Mutations in a minibinder for aspartate carbamoyltransferase

The starting design is a helical minibinder of 63 residues that lays its first helix across strands and helices of its target, aspartate carbamoyltransferase. Every structure and binding outcome here is computed, and none is measured.

Target sequence: MIKTRHLLDLDDADRPFIEALIARARQFKQGIPNEGSRLRGRVVLGMFFETSTRTTTSFAVAAQRLGAAWINFRTDGSSLSKGESLEDTMHTVQAIGADAIVVRHPEAGFPQALARHFDGAILNAGDGAHAHPTQGLLDAMTLLEEFGDLTGRRLVICGDIRHSRVARSSARAAWLLGAAVTLCGPPSLLPPSEPGWGFAQLSSDFDAVLSAADALMLLRVQKERALGDDLPPYEDLAKWYGLTQARASMLAPHCIIMHPGPVNRDIEVEGQLMRNERSRIDRQVENGVYVRMAVLERTLGQASRERAA

Starting design: SGEAKFMVDLMAAYVLSLMEQGTPQDEIEKAMERLKKYGPDDLVDEAYEIAKRQYEREVAEAQ

Predicted complex (target, then binder):
């Protein structure tokens, strides 16, 4: 169980935590009376050091629907990584009266560093290749909506696993709910066997894992992946790990297609497959708002303060 | 400097959010006085002017 006000990752999450958040998100999706008053008087600061219109908008909508003030701060990040400026930044954040910071940063571990300097809650909106916890929760919610019970359901996540904060968080959330998770990709892009990946099976043979999948999540090829000499050419990624019409014909009739977005059409998935009856991509986007509402309410709601007393 | 620009931009985002919420000017001024306890007055004043110009653009574009 996550016992802090922060949501930095899902590494210490347990099944009851995931279930409770998803259950609350589903209630928001069904419509909750007086949702607009639940966080009245609360202030959420969006602090985004890399471009993220989709995630920023989703958090902003979630905060505003709950009645919280949303401060949208986007920065190129050029000055803050200079050491002492973090302390000065936190003094200003304190003066603003922010109750929570939603942070995205290209450097893994930045949300943890920020948490050491802030008395309110840190909500991680993505830190390098480490974690994207609300994406993991919304993907798990989408799976639960489709299948009801994930025990023994087979989730295949395919692409650049090693550099994907989404794969790391979504695989773990699904696994905690009982799914059997296979992480598929080129050998050079599979994660190290430790730490944090031991619950999942690994494969470099995409064709071998397709027919048994109940859900298939494709990952965007990351442009900054030119970091090492291990990066396969795009042609090999598309050829061996892309979801083509031919590969889609191998899927079980009930198998759904997911992608955290935005999609590189015709690299990891052919464009027509993004919009067919298998696709849950639009539902993932919709569910993101409700998951972020549930997370904000858990973190900042009146009940969380009163229970601590 | 880069640190000053970051702080000005952060404070401007906050003040702009108050303007967008319809916060009365006297309450915005109280918020600015609170910021001045933690940062140099000239940076807070600069942040206000940035927020005001951005807010006026938003109002003009909505017509």
């Amino acid at each position: 169980m996550i016992k802090t006000r922060h949501l930095l990752d899902l590494d210490d999450a347990d099944r009851p935590f995931i279930e409770a958040l998803i259950a609350r998100a589903r209630q928001f999706k069904q419509g909750i009376p007086n949702e607009g008053s639940r966080l009245r008087g609360r202030v959420v600061l969006g602090m985004f050091f890399e471009t993220s219109t989709r995630t920023t908008t989703s958090f902003a909508v979630a905060a505003q629907r709950l009645g919280a003030a949303w401060i949208n701060f986007r920065t190129d990040g050029s000055s803050l990584s200079k050491g002492e400026s973090l302390e000065d930044t936190m003094h200003t954040v304190q003066a603003i009266g922010a109750d929570a910071i939603v942070v995205r940063h290209p450097e893994a571990g930045f949300p943890q560093a920020l948490a050491r300097h802030f008395d309110g809650a840190i909500l991680n909106a993505g830190d390098g290749a480490h974690a994207h916890p609300t994406q993991g929760l919304l993907d798990a919610m989408t799976l639960l909506e489709e299948f009801g019970d994930l025990t023994g359901r087979r989730l295949v996540i395919c692409g650049d696993i090693r550099h994907s904060r989404v794969a790391r968080s979504s695989a773990r959330a699904a696994w905690l709910l009982g799914a059997a998770v296979t992480l598929c990709g080129p050998p050079s892009l599979l994660p190290p066997s430790e730490p944090g990946w031991g619950f999942a099976q690994l494969s470099s043979d995409f064709d071998a894992v397709l027919s048994a999948a109940d859900a298939l999540m494709l990952l965007r090829v990351q442009k900054e992946r030119a970091l090492g000499d291990d990066l396969p050419p795009y042609e090999d990624l598309a050829k061996w790990y892309g979801l083509t019409q031919a590969r889609a014909s191998m899927l079980a009739p009930h198998c759904i297609i997911m992608h955290p977005g935005p999609v590189n059409r015709d690299i990891e998935v052919e464009g027509q497959l993004m919009r067919n009856e298998r696709s849950r991509i639009d539902r993932q986007v919709e569910n993101g708002v409700y998951v972020r509402m549930a997370v904000l309410e858990r973190t900042l709601g009146q009940a969380s303060r009163e229970r601590a007393a | 400097s880069g640190e000053a620009k970051f702080m000005v931009d952060l404070m401007a985002a906050y003040v702009l959010s108050l303007m967008e919420q319809g916060t009365p000017q006297d309450e915005i001024e109280k918020a600015m006085e609170r910021l001045k306890k933690y940062g140099p007055d000239d940076l807070v004043d600069e942040a206000y002017e940035i927020a005001k110009r951005q807010y006026e653009r938003e109002v003009a574009e909505a017509q």

On the binder's helix 1, F6 sits among target F49, F73, T75, L80 and T89, while L10 meets target L45, F73, T92 and I96. On helix 2, R34, L35 and Y38 gather around target A95. This design is the first lead, and each round mutates the current lead.

Round 1 combines G2S and L35F. Binder G2 makes a backbone hydrogen bond to target S79, and L35 rests against target A95. Binding-wise, the variant is predicted to be impaired. It has no reliable placement on the target, and the effects of the two mutations cannot be separated. Neither is kept.

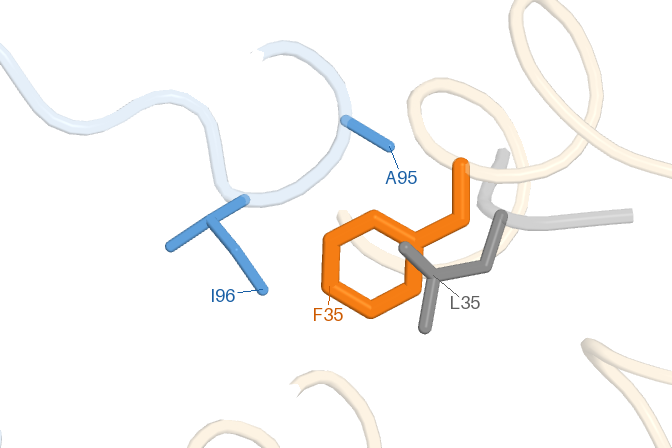
L35F beside target A95 and I96, with the old side chain gray, the new one orange and target residues blue. Throughout, dashed lines are the polar contacts of just the one model drawn; the text counts only contacts that most of the models share.

Round 2 makes D9M in helix 1, where the aspartate only grazes target F73. The mutation is a predicted downgrade to binding and is dropped. No dependable bound arrangement emerges, which so marginal a contact does not explain.

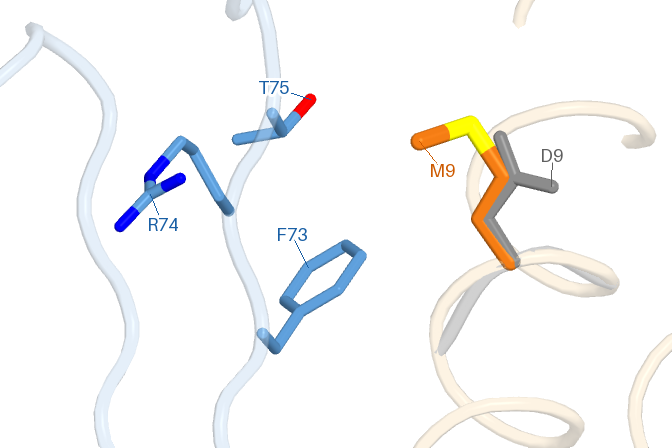
D9M overlaid on the earlier design's pose, near target F73, R74 and T75.

Round 3 pairs F6V with R34M. Binder F6 fills the pocket around target F49 and F73, and R34 hydrogen-bonds to the backbone of target A95. In a word, predicted binding is worse, and the starting design remains the lead. The variant's position is uncertain. Valine may underfill the pocket, but either mutation could contribute.

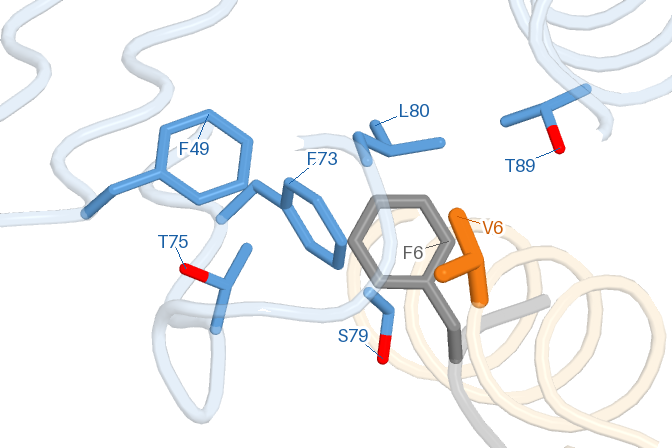
F6V among target F49, F73, T75, L80 and T89.

Round 4 introduces E3F in helix 1, where the glutamate touches target S85 and lies near the negative charge of target D88. With E3F, the binder is predicted to rank far above the current lead, and the mutation is carried forward. The ring contacts target L80, S85 and D88, although binder L35 leaves target A95. The gain probably comes from relieving charge repulsion and adding nonpolar contact.

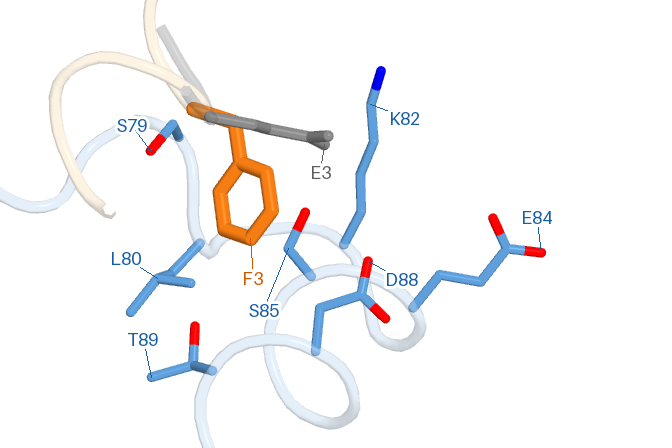
E3F near target L80, S85 and D88.

Round 5 tests F6Y, at the ring enclosed by target F49, F73, T75, L80 and T89. Relative to the current lead, predicted binding deteriorates sharply, so F6 stays. The variant cannot be placed reliably. A likely reason is that this largely nonpolar pocket offers neither room nor a suitable partner for the added hydroxyl.

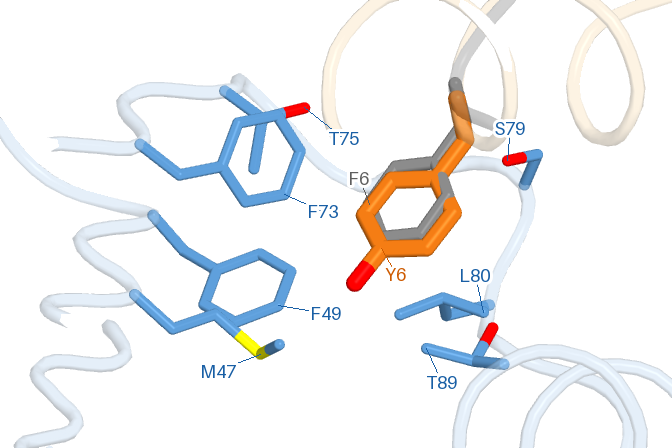
F6Y overlaid on the earlier design's pose, among target M47, F49, F73 and L80.

Round 6 makes G39N, at a binder loop position with no consistent target contact. In modelled binding, the variant is improved, and it becomes the lead. N39 hydrogen-bonds to target T92, while binder F3 loses contact with target L80 and binder L10 with T92. The new polar anchor appears to outweigh those losses.

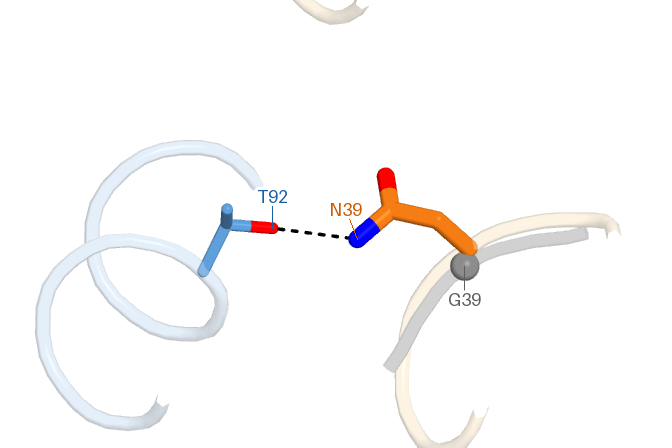
G39N beside target T92.

Round 7 tries L10Y, where the leucine now nestles against target L45, F73 and I96. This is a large downgrade to expected binding and is discarded. The model finds no trustworthy fit, plausibly because tyrosine is too bulky and polar for this hydrophobic site.

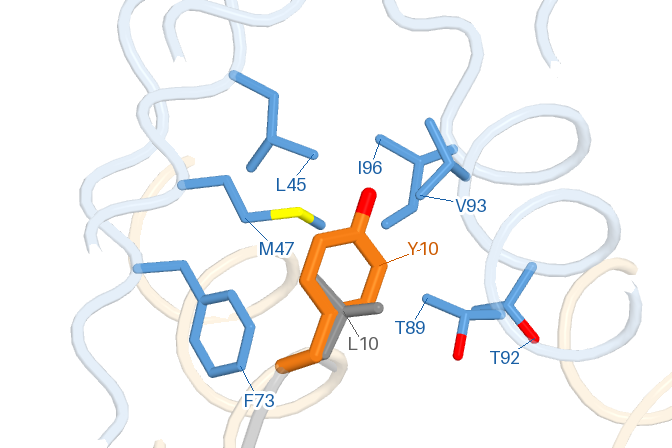
L10Y overlaid on the earlier design's pose, among target L45, F73, V93 and I96.

Round 8 combines F3K and A13K in helix 1. Binder F3 lies against target S85 and D88, and A13 against target F73. The prediction, in short, is far worse, and neither is retained. K3 hydrogen-bonds to the S85 backbone, and K13 contacts target N72 and F73. Binder F6 and D9 gain contacts, but G2 loses its bond to target S79. Losing the ring or placing a charge beside F73 could each be costly.

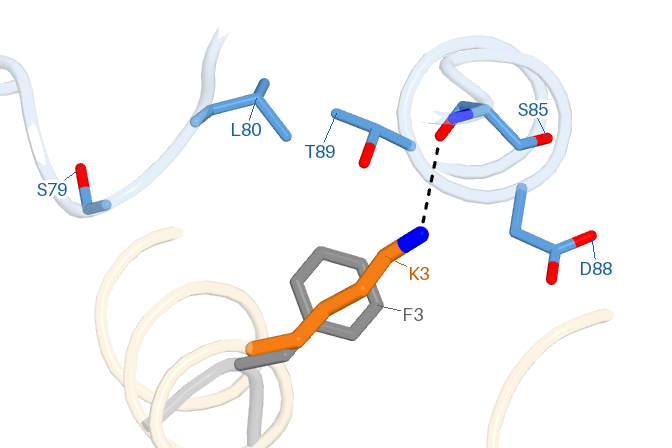
F3K near target L80, S85 and D88.

Round 9 makes A13D, replacing the methyl group that touches target F73. With A13D, the binder is expected to rank far below the current lead, which stands. No clear binding position results. A carboxylate is probably hard to accommodate against an aromatic ring, where it would lose surrounding water.

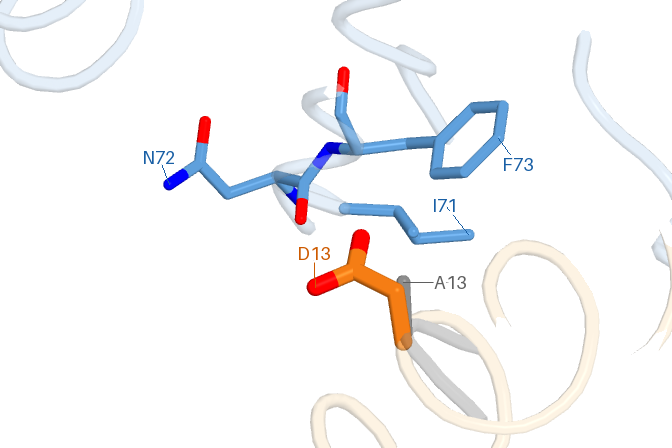
A13D overlaid on the earlier design's pose, beside target I71, N72 and F73.

Round 10 introduces M7R in helix 1, where methionine leans on target T89 and T92. Against the current lead, computed binding falls steeply, and M7 stays. R7 forms a salt bridge and a backbone hydrogen bond with target E84 and touches D88 and T89. Binder F6 also gains backbone hydrogen bonds, but G2 lets go of target S79, and F3 of target S85 and D88. The new polar contacts seem not to repay the disturbance at the start of the helix.

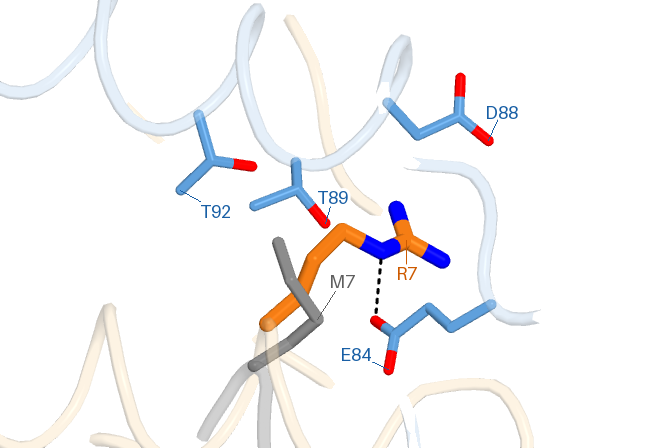
M7R near target E84, D88, T89 and T92.

Round 11 tests Y14F, further along helix 1, where tyrosine covers target I71 and I96. Binding-wise, the variant is predicted to be essentially unchanged, and it is not adopted. F14 keeps the same partners, suggesting that the hydroxyl adds little.

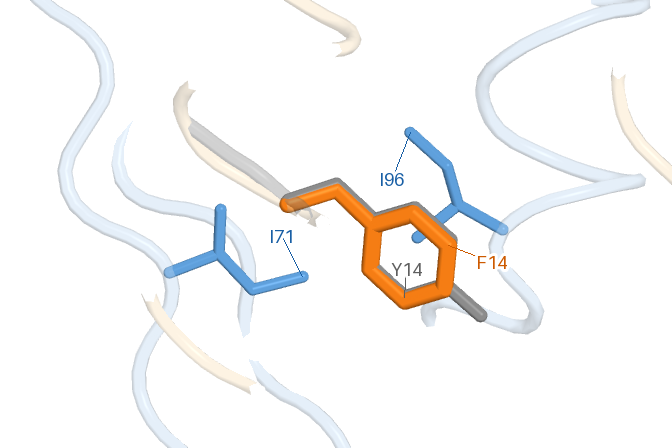
Y14F beside target I71 and I96.

Round 12 makes R34M alone, at the arginine that hydrogen-bonds to the backbone of target A95. The mutation amounts to a downgrade in modelled binding and is set aside. M34 touches A95 but cannot donate that bond, a plausible cause of the decline. Binder F3 regains target L80, while G2 parts from target S79 and Y38 from target H91.

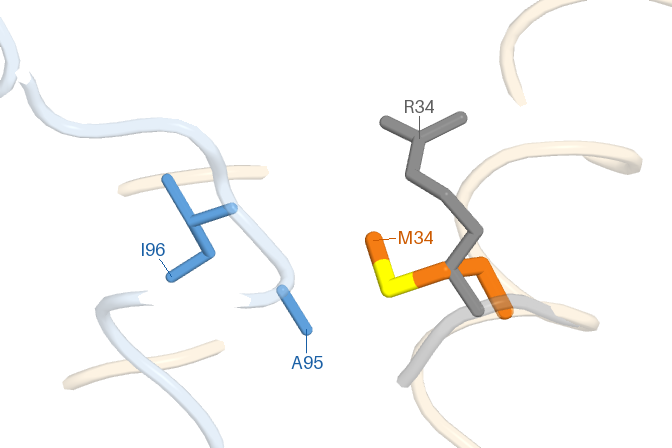
R34M beside target A95 and I96.

Round 13 pairs Y38V in helix 2 with A51G in helix 3. Binder Y38 contacts target H91 and A95, whereas A51 has no persistent target partner. In a word, predicted binding is better, and both mutations enter the lead. V38 keeps only H91, G51 gains no steady contact, and binder S17 acquires a hydrogen bond to the backbone of target W70. A smaller residue at 38 may let helix 1 settle against the strand, but neither mutation can be credited alone.

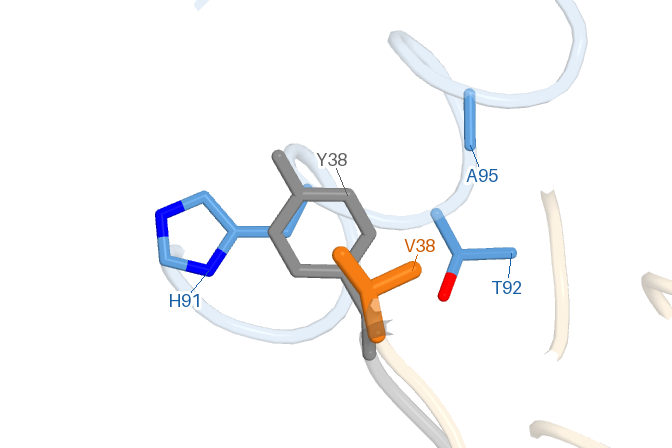
Y38V near target H91, T92 and A95.

Round 14 makes Y14S, replacing the ring that lies over target I71 and I96. With Y14S, the binder is predicted to rank alongside the current lead, so Y14 remains. Serine still touches both isoleucines. Binder Q21 picks up target A69 and L35 regains target A95, while R34 loses its hydrogen bond. The ring appears dispensable, perhaps because these shifts offset one another.

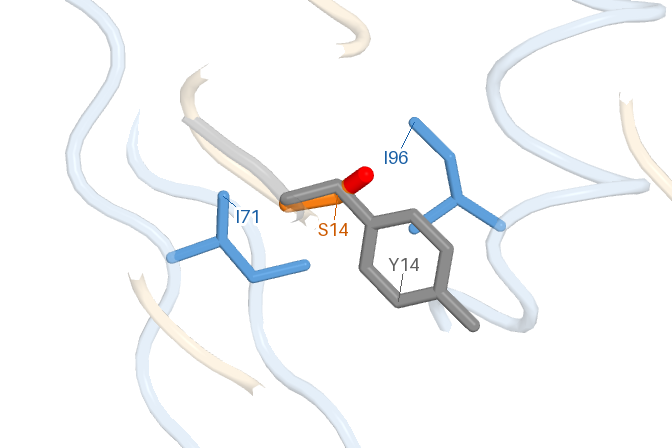
Y14S beside target I71 and I96.

Round 15 tries L10S, at the leucine held by target L45, F73 and I96. Relative to the current lead, expected binding deteriorates greatly, and L10 is retained. The variant has no well-defined bound position. Serine probably leaves a cavity and puts a polar group in nonpolar surroundings.

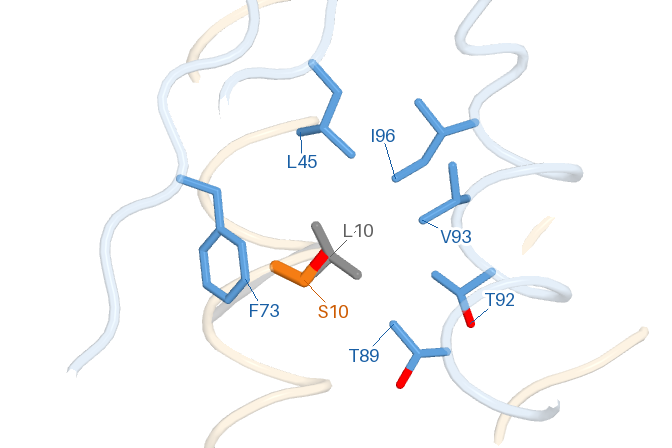
L10S overlaid on the earlier design's pose, among target L45, F73, V93 and I96.

The best design in the series is the lead from round 13, carrying E3F, Y38V, G39N and A51G. Its predicted binding is far better than that of the start, and its interface is modelled with confidence.

Final design: SGFAKFMVDLMAAYVLSLMEQGTPQDEIEKAMERLKKVNPDDLVDEAYEIGKRQYEREVAEAQ

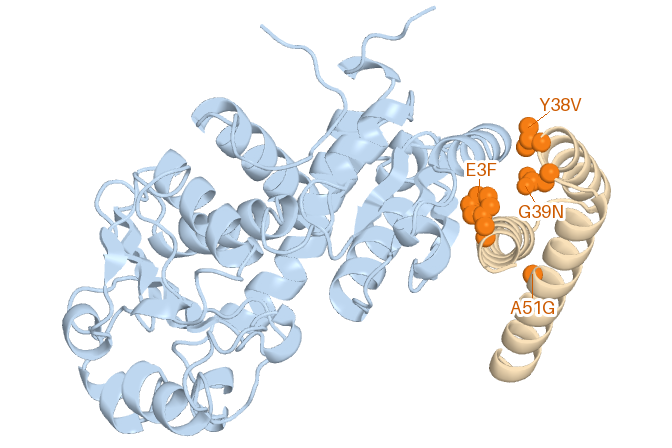
The final complex, with the target pale blue, the binder pale orange and side chains that differ from the start as orange spheres.

For this target, the predictions favor a binder whose first helix presents a closely fitted nonpolar face. Phenylalanine at 6 and leucine at 10 appear to carry the interface around target F73, supported by phenylalanine at 3, methionine at 7 and alanine at 13. Around this core, the favored design has hydrogen bonds from binder G2, S17, R34 and N39 to target S79, W70, A95 and T92, respectively. Binder position 14 accepts either a ring or serine, and valine at 38 is favored at least in company with glycine at 51.

The predictions disfavor tyrosine at binder positions 6 and 10, serine at 10, glutamate at 3 beside target D88, arginine at 7, aspartate at 13, and methionine in place of R34. Added polar contacts look most useful at the rim of the interface, where they leave the nonpolar core largely intact.